A binder for this site on the YbjN domain-containing protein from Alistipes sp. has to match a mixed surface: a helix rich in aspartates, an adjoining patch of hydrophobic side chains, and β-strands offering backbone hydrogen bonds and charges of both signs.

Target sequence: MKHSILLSICMAFLCIGTVRADNDLNAEQTRLRSEIQSYLRAEGYLPEIDSDGDIKFKKEGAVYYVSFRAADENPMYATLFRVFSYPEGYSRNTIVLATAELNLYKGVKVLCLDSSIRVEGGMFLRDARTFEYAFDKLMTQIDYVVGDFIDECDKVVAAN

Starting binder, 94 residues: SDDERNVAFARKSLRRIRERLRQMDRELTPEQEELLVEIRRLQAELARVLDDLDRVGDSDDDDEQDRLHRETKSAVRRLQNAYNSFLGFGDIEN

Predicted structure:
């Protein structure tokens, strides 16, 4: 049996995958990330780069991220987002149905992933100034979706 | 306007959270009891800011109105985050 060769290949893919996001940013994405961190510091936040290469910062106890896609895109694509566990007391189908109404909010979408919910605003950015211009509005829109989330789940339960 | 929409959202959030907490009929863990204390404090804070905004809304003090709108956004965010955490819908590590 040659199972050890297959296991070694799988371990190499796992190691490459866990590091790739930070190492795969191109020079423009790296500069954009640095400029966005500087903006966030100037606004009074304490941004950090996490192990995935995302910007992580807090606002009044809430945790936000800024992530960059690894693809060479022009304009560059970035997301401002929050991540949650699935709320207890609702079926996954109820939560997915609730997102239909929540996805009507401007500039924000809800992603029902395997083990988490992600509420994100996506941006195609020429530069950090585009991020700075959109930031407060996207934060507000994310807050609206997060604030209405449980109520929308309750509405789905009541309707069914 | 954005300010009017933010105030409407804050008033809705305050009403809905009060209604749901009144109707709750279950035992709480110690952690949930601590969160409920915090939620009630934040409810009182948001109610106070909204009352102040109503009072100033009949005046010409534009700077105070702007400050109170900013405080309304902050207060409802903190209340909503505490309430969501109480229901198990809190932030997790990405």
């Amino acid at each position: 049996m040659k199972h050890s060769i297959l296991l070694s290949i799988c371990m190499a893919f796992l190691c490459i995958g866990t590091v790739r996001a930070d190492n795969d940013l191109n020079a423009e994405q790296t500069r954009l990330r640095s400029e966005i961190q500087s903006y966030l510091r100037a606004e009074g936040y304490l941004p950090e780069i996490d192990s995935d290469g995302d910007i992580k910062f807090k606002k009044e106890g809430a945790v936000y991220y800024v992530s960059f896609r690894a693809a060479d895109e022009n304009p560059m694509y970035a997301t401002l987002f929050r991540v949650f566990s699935y709320p207890e007391g609702y079926s996954r189908n109820t939560i997915v149905l609730a997102t239909a109404e929540l996805n009507l909010y401007k500039g924000v979408k809800v992603l029902c992933l395997d083990s988490s919910i992600r509420v994100e605003g996506g941006m195609f950015l020429r530069d950090a100034r585009t991020f700075e211009y959109a930031f407060d509005k996207l934060m507000t829109q994310i807050d609206y979706v997060v604030g209405d989330f449980i109520d929308e789940c309750d509405k789905v339960v009541a309707a069914n | 306007s954005d300010d009017e929409r933010n105030v409407a959202f804050a008033r809705k959030s305050l009403r809905r959270i009060r209604e749901r907490l009144r109707q709750m009929d279950r035992e709480l863990t110690p952690e949930q009891e601590e969160l409920l204390v915090e939620i009630r404090r934040l409810q009182a804070e948001l109610a106070r800011v909204l009352d102040d905004l109503d009072r100033v809304g009949d005046s010409d003090d534009d700077d105070e109105q702007d400050r109170l709108h900013r405080e309304t956004k902050s207060a409802v965010r903190r209340l909503q985050n505490a309430y969501n955490s109480f229901l198990g819908f809190g932030d997790i590590e990405n």

The binder meets the target with its first helix, third helix and C-terminal tail. All structures and outcomes here are computed, not measured. Each step makes substitutions in the parent, the best binder so far, and target residues are labelled as such.

We begin with Gly88→Lys, where the tail's backbone hydrogen-bonds to target Ser85. Predicted affinity is much lower. Lysine keeps that bond and touches target Glu88, but binder Asn84 and Arg20 lose hydrogen bonds. The tail may need glycine's flexibility as it leaves the helix.

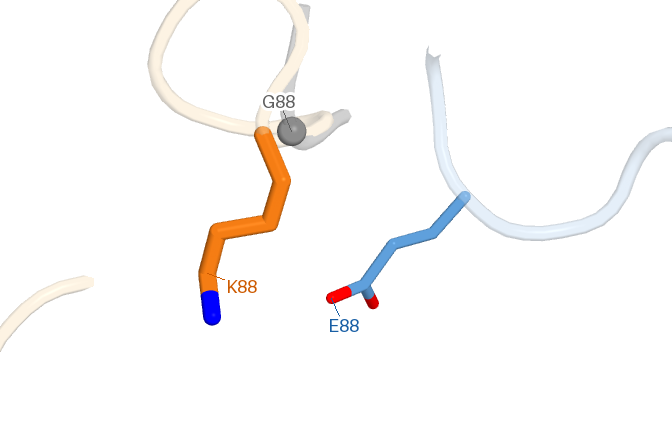
Gly88→Lys beside target Glu88, with the old side chain gray, the new one orange and target residues blue. Here and below, any dashes link polar atoms that lie close in one sampled model; the text follows the consensus of the predictions, so the two can differ.

Next is Asp2→Val + Asn84→Phe + Glu93→Pro. Asp2 and Glu93 pair with target Lys137 and Lys56, and Asn84 bonds to the backbone of target Val146. The set is predicted to be strongly deleterious. Phenylalanine nestles against target Phe84, Val146, Phe149 and Ile150, but that apparently cannot offset the lost polar contacts.

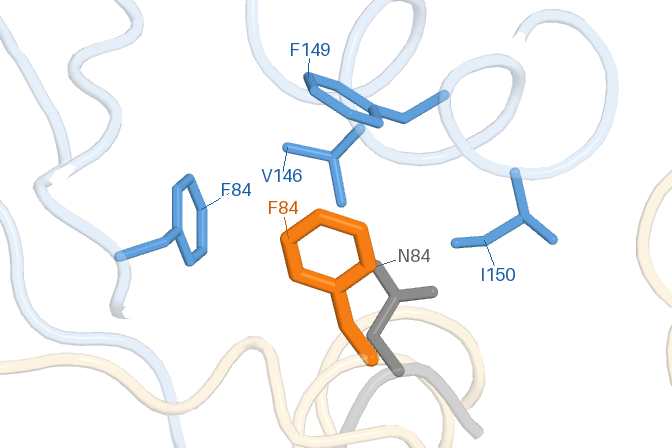
Asn84→Phe with target Phe84, Val146, Phe149 and Ile150.

Asp91→Val replaces a tail residue that bonds to the backbone of target Val63 and forms a salt bridge with target Arg82. The variant is predicted to bind far worse. Valine still touches target Val63 but makes neither polar contact, which probably explains the loss.

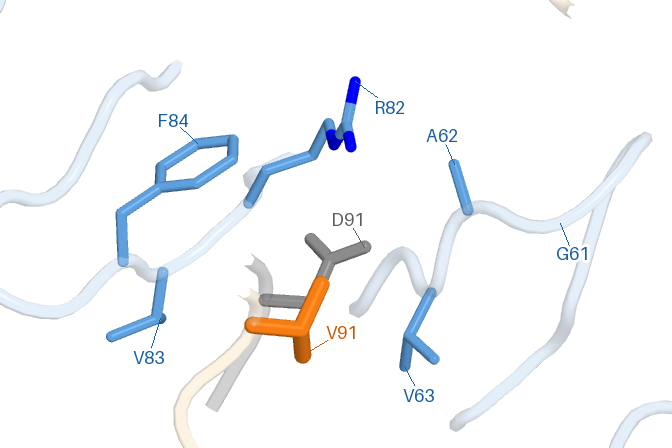
Asp91→Val with target Val63 and Arg82.

In Arg16→Met + Asn81→Arg + Phe89→Ile, the old residues pair with target Asp151, hydrogen-bond to target Arg82, and rest against target Phe84, Pro87, Phe149 and Ile150, respectively. Predicted affinity falls sharply. The complex cannot be modelled reliably, so the cause is uncertain, though an arginine facing target Arg82 could be repelled.

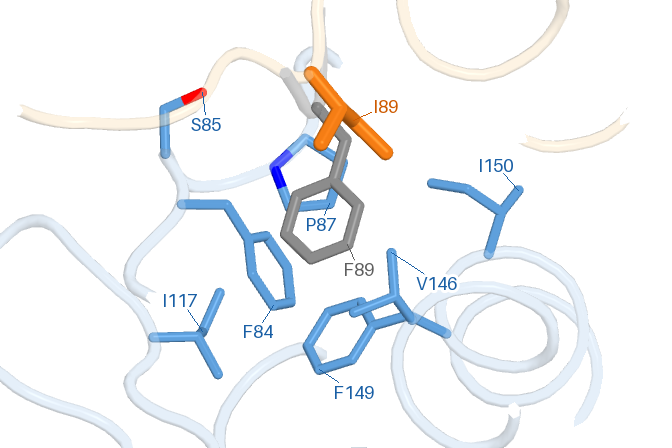
Phe89→Ile with target Phe84, Pro87, Phe149 and Ile150.

Asp91→Leu puts a larger hydrophobe in place of the carboxylate linking target Val63 and Arg82. This is predicted to be highly deleterious. No dependable binding arrangement emerges, consistent with a need for polar contacts here.

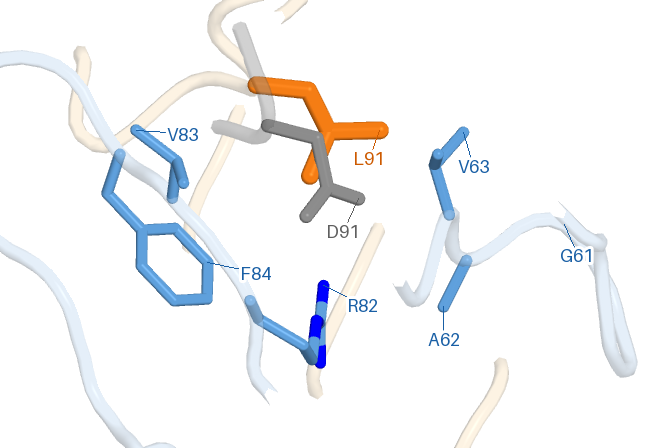
Asp91→Leu with target Val63 and Arg82.

Asp91→Tyr offers those same partners a ring and a hydroxyl. Predicted affinity is far lower. Tyrosine only grazes target Val63, Val83 and Phe84. All three uncharged replacements fare poorly, suggesting that the carboxylate matters.

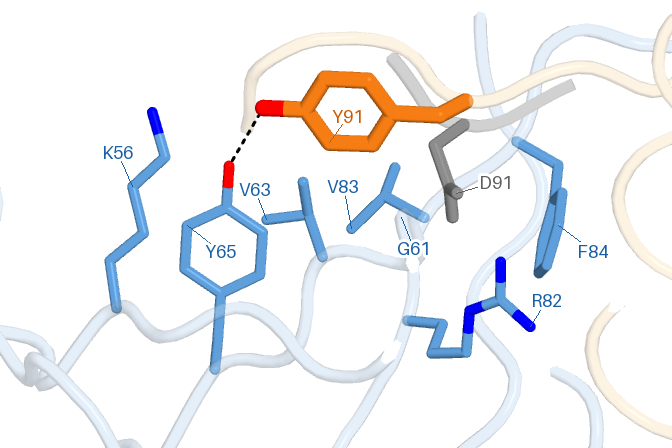
Asp91→Tyr with target Val63, Arg82, Val83 and Phe84.

Phe89→Tyr adds a hydroxyl to the ring lying among target Phe84, Pro87, Phe149 and Ile150. The design is predicted to bind much worse. Its placement is too uncertain to read contacts, but the hydrophobic pocket may lack room or a partner for a hydroxyl.

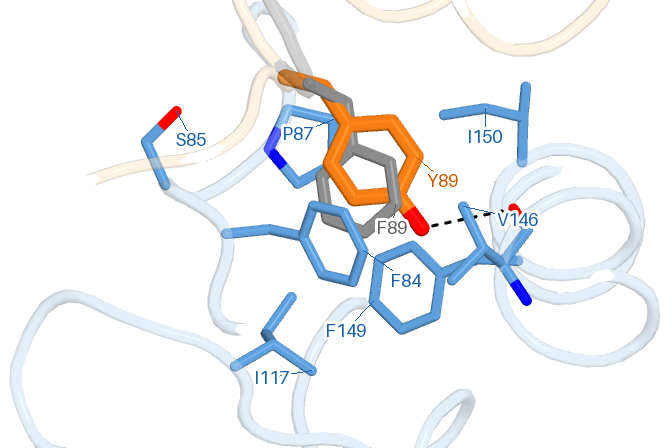
Phe89→Tyr with target Phe84, Pro87, Phe149 and Ile150.

Arg77→Phe + Arg78→Glu + Phe89→His alters that pocket residue and two arginines: Arg77 pairs with target Glu60 and Asp143, and Arg78 touches target Glu60. A large drop in affinity is predicted. Histidine occupies the pocket and bonds to the backbone of target Ser85, while Phe77 packs broadly without salt bridges and Glu78 faces target Glu60. Charge mismatch and a more polar pocket residue may both contribute.

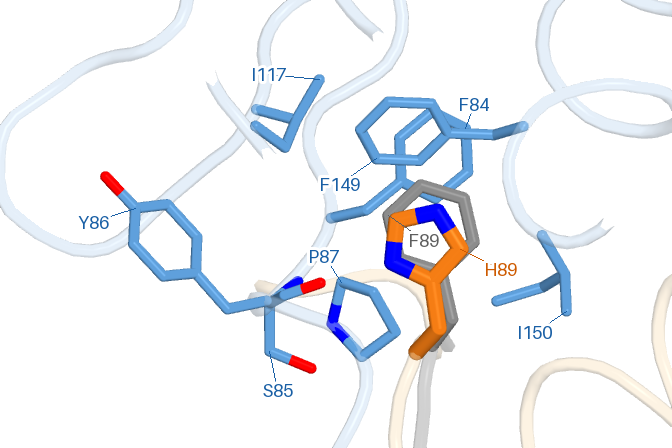
Phe89→His with target Phe84, Ser85, Pro87, Phe149 and Ile150.

Glu93→Gln removes a charge that pairs with target Lys56 but also lies near target Asp50. It is predicted to be neutral, so the parent stays. Glutamine hydrogen-bonds to that lysine, and relieved repulsion may balance the lost salt bridge.

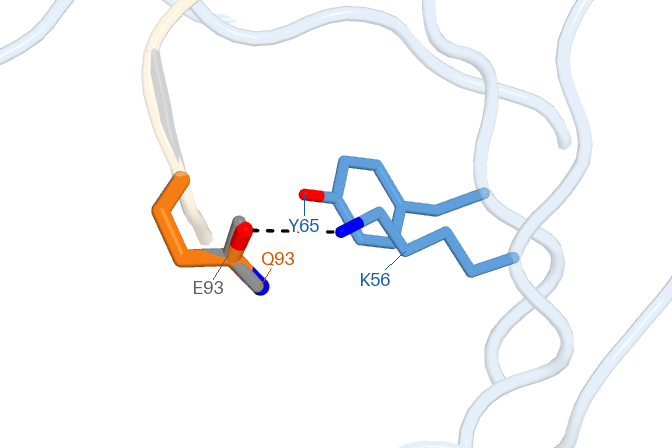
Glu93→Gln with target Lys56 and Tyr65.

Phe9→Tyr changes a first-helix ring resting on target Tyr144 and Gly147. Predicted affinity is higher, and this design becomes the parent. Tyrosine stays against target Tyr144 and hydrogen-bonds to target Asp148, which loses its salt bridge with binder Lys12. The hydroxyl probably helps because an acceptor is within reach.

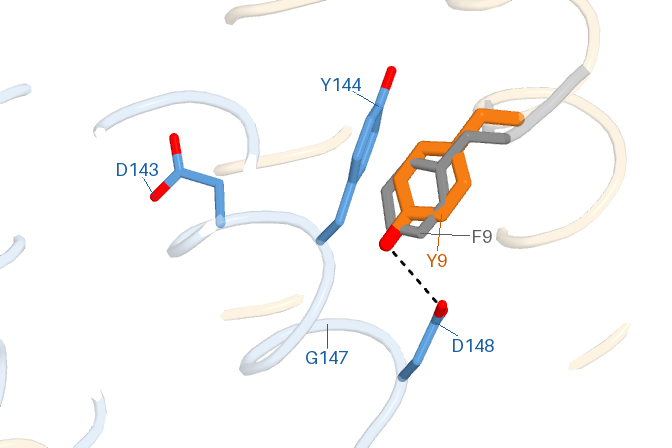
Phe9→Tyr with target Tyr144, Gly147 and Asp148.

Now consider Arg22→Glu + Asn81→Asp + Asp91→Glu. Arg22 has no lasting target contact, whereas Asn81 and Asp91 both engage target Arg82. The combination is predicted to be beneficial and is carried forward. Both Asp81 and Glu91 form salt bridges with that arginine, and Glu91 keeps the bond to target Val63 while reaching target Ala62 and Phe84. Binder Arg77 trades its salt bridges for backbone bonds. Better pairing around target Arg82 is a plausible cause, though no substitution is isolated.

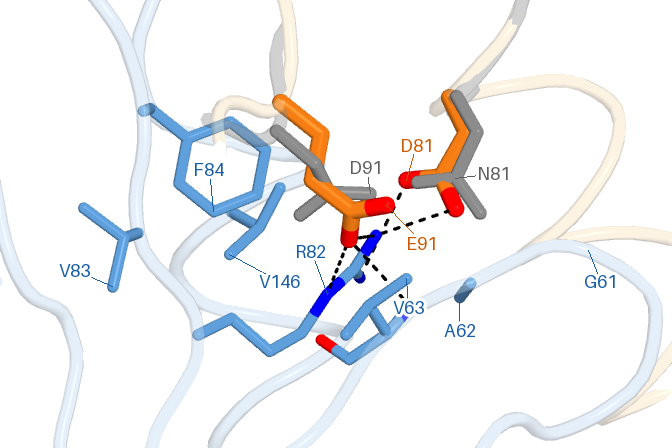
Asp91→Glu and Asn81→Asp with target Ala62, Val63, Arg82 and Phe84.

Asp81→Val + Gly88→Lys + Gly90→Gln changes a partner of target Arg82 and two glycines: Gly88 brushes target Ser85, and Gly90 bonds to it through the backbone. This variant is predicted to bind far worse. Gln90 keeps those bonds and Lys88 touches target Glu88, but Val81 loses steady contact. Lys88, already costly alone, is a likely contributor.

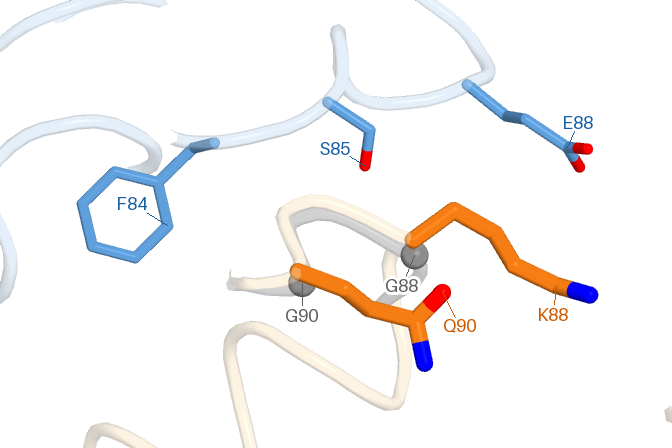
Gly88→Lys and Gly90→Gln with target Phe84, Ser85 and Glu88.

In Asn6→Glu + Asn84→Phe + Glu91→Asp, the old residues bond to target Tyr144, Val146, and Val63 and Arg82, respectively. Predicted affinity is much lower. Glu6 and Asp91 retain those bonds, but the phenylalanine loses its own and packs where binder Phe89 also sits. Phe89 shifts away from target Phe84, hinting that the two binder rings compete.

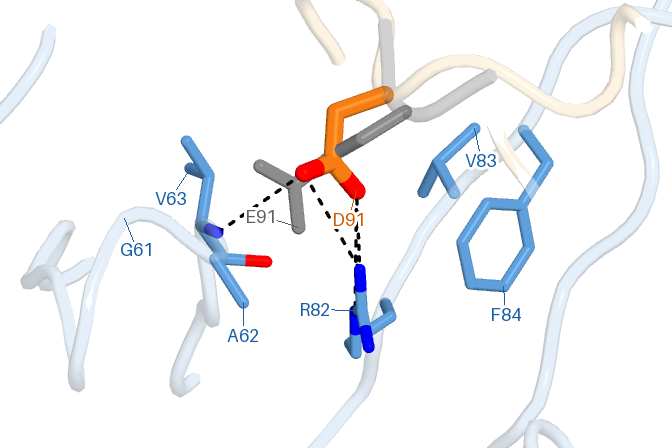
Glu91→Asp with target Val63, Arg82 and Phe84.

Arg5→Glu + Gln80→Asn alters a positive charge near target Lys137 and an amide lying against target Gly147. The pair is predicted to bind better and becomes the parent. Glu5 only skims the lysine, Asn80 keeps its contact, and binder Lys12 and Lys73 gain salt bridges with target Asp148 and Asp136. Removing repulsion may help, but the two effects cannot be separated.

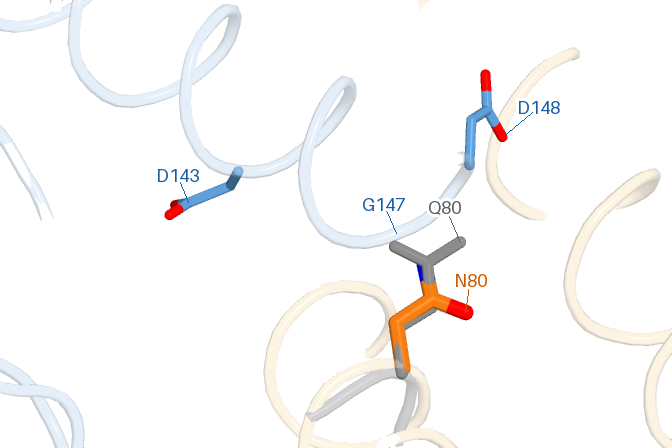
Gln80→Asn with target Asp143, Gly147 and Asp148.

Asp2→Glu + Arg16→Ala + Leu87→Ala changes partners of target Lys137, Asp148 and Asp151, and Ile150, respectively. Predicted affinity is essentially unchanged, and the parent is retained. Glu2 keeps its salt bridge, while the alanines make only glancing contact. The lost contacts may be dispensable, or offset by a new backbone bond from binder Gly88 to target Glu88.

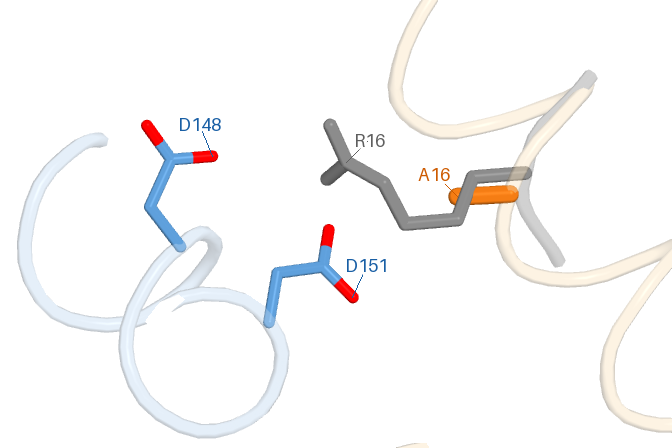
Arg16→Ala with target Asp148 and Asp151.

Lys12→Glu reverses a charge paired with target Asp148. The effect is predicted to be neutral, and it is not kept. Glutamate makes no lasting contact, suggesting that this salt bridge adds little.

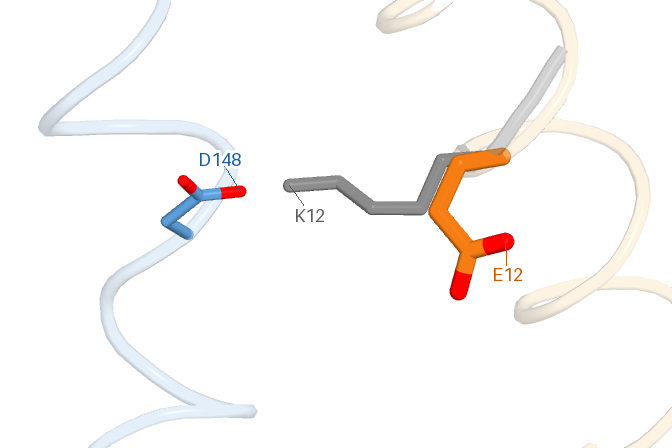
Lys12→Glu with target Asp148.

Lys12→Asp + Asp81→Glu + Glu93→Arg changes the partners of target Asp148, Arg82 and Lys56, with Glu93 also bonded to target Tyr65. It is predicted to be strongly deleterious. Asp12 disengages and Glu81 keeps its salt bridge, but Arg93 lies near target Lys58, and binder Asn94 leaves target Phe81 and Val83. Repulsion may be lifting the tail's tip.

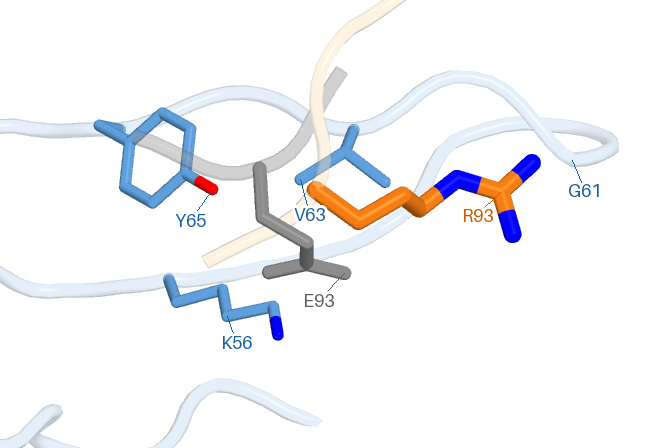
Glu93→Arg with target Lys56, Val63 and Tyr65.

Arg20→Tyr replaces a residue paired with target Asp151 and Asp154. The variant is predicted to bind about as well as the parent, which stays. Tyrosine finds no steady partner, so these salt bridges also seem expendable, perhaps because water competes for them.

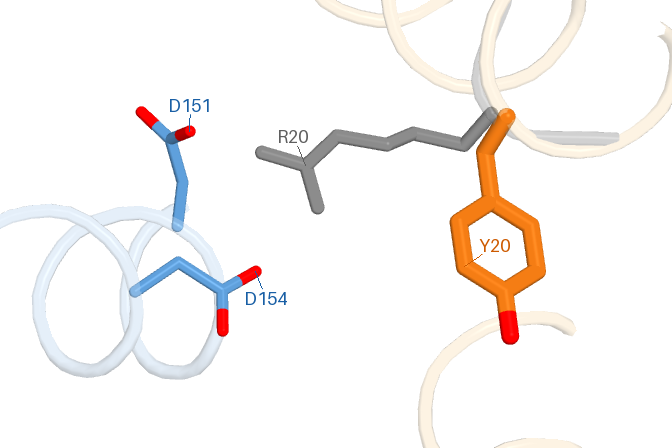
Arg20→Tyr with target Asp151 and Asp154.

The best design carries Arg5→Glu + Phe9→Tyr + Arg22→Glu + Gln80→Asn + Asn81→Asp + Asp91→Glu. It is predicted to bind far better than the start, with a confidently modelled interface.

Final sequence: SDDEENVAYARKSLRRIRERLEQMDRELTPEQEELLVEIRRLQAELARVLDDLDRVGDSDDDDEQDRLHRETKSAVRRLNDAYNSFLGFGEIEN

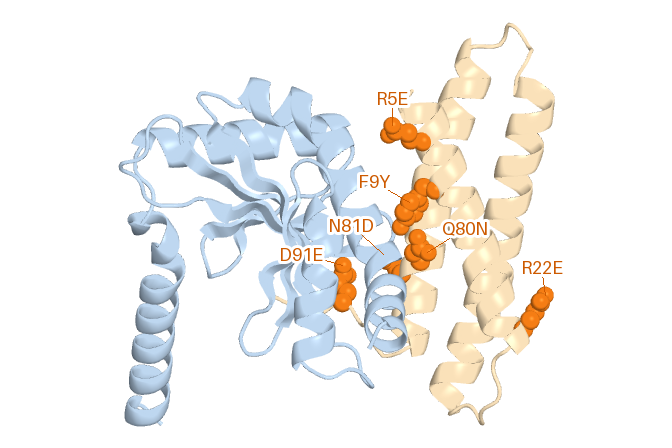
The final complex, with the target pale blue, the binder pale orange and side chains that differ from the start as orange spheres.

The predictions favor a binder anchored by its tail: phenylalanine at 89 in the hydrophobic pocket, a carboxylate at 91 bridging target Val63 and Arg82, glycine at 88, and backbone bonds from Gly90 and Ile92 to target Ser85 and Val83. On the helices they favor tyrosine at 9 to reach target Asp148 and, on evidence from combined substitutions, aspartate at 81, glutamate at 5 and asparagine at 80 and 84. Position 93 accepts glutamate or glutamine, and the basic residues at 12, 16 and 20 each appear replaceable.

They disfavor uncharged residues at 91, tyrosine at 89 and lysine at 88. Less certainly, they disfavor a bulky ring at 84 and positive charges facing the target's lysines or Arg82.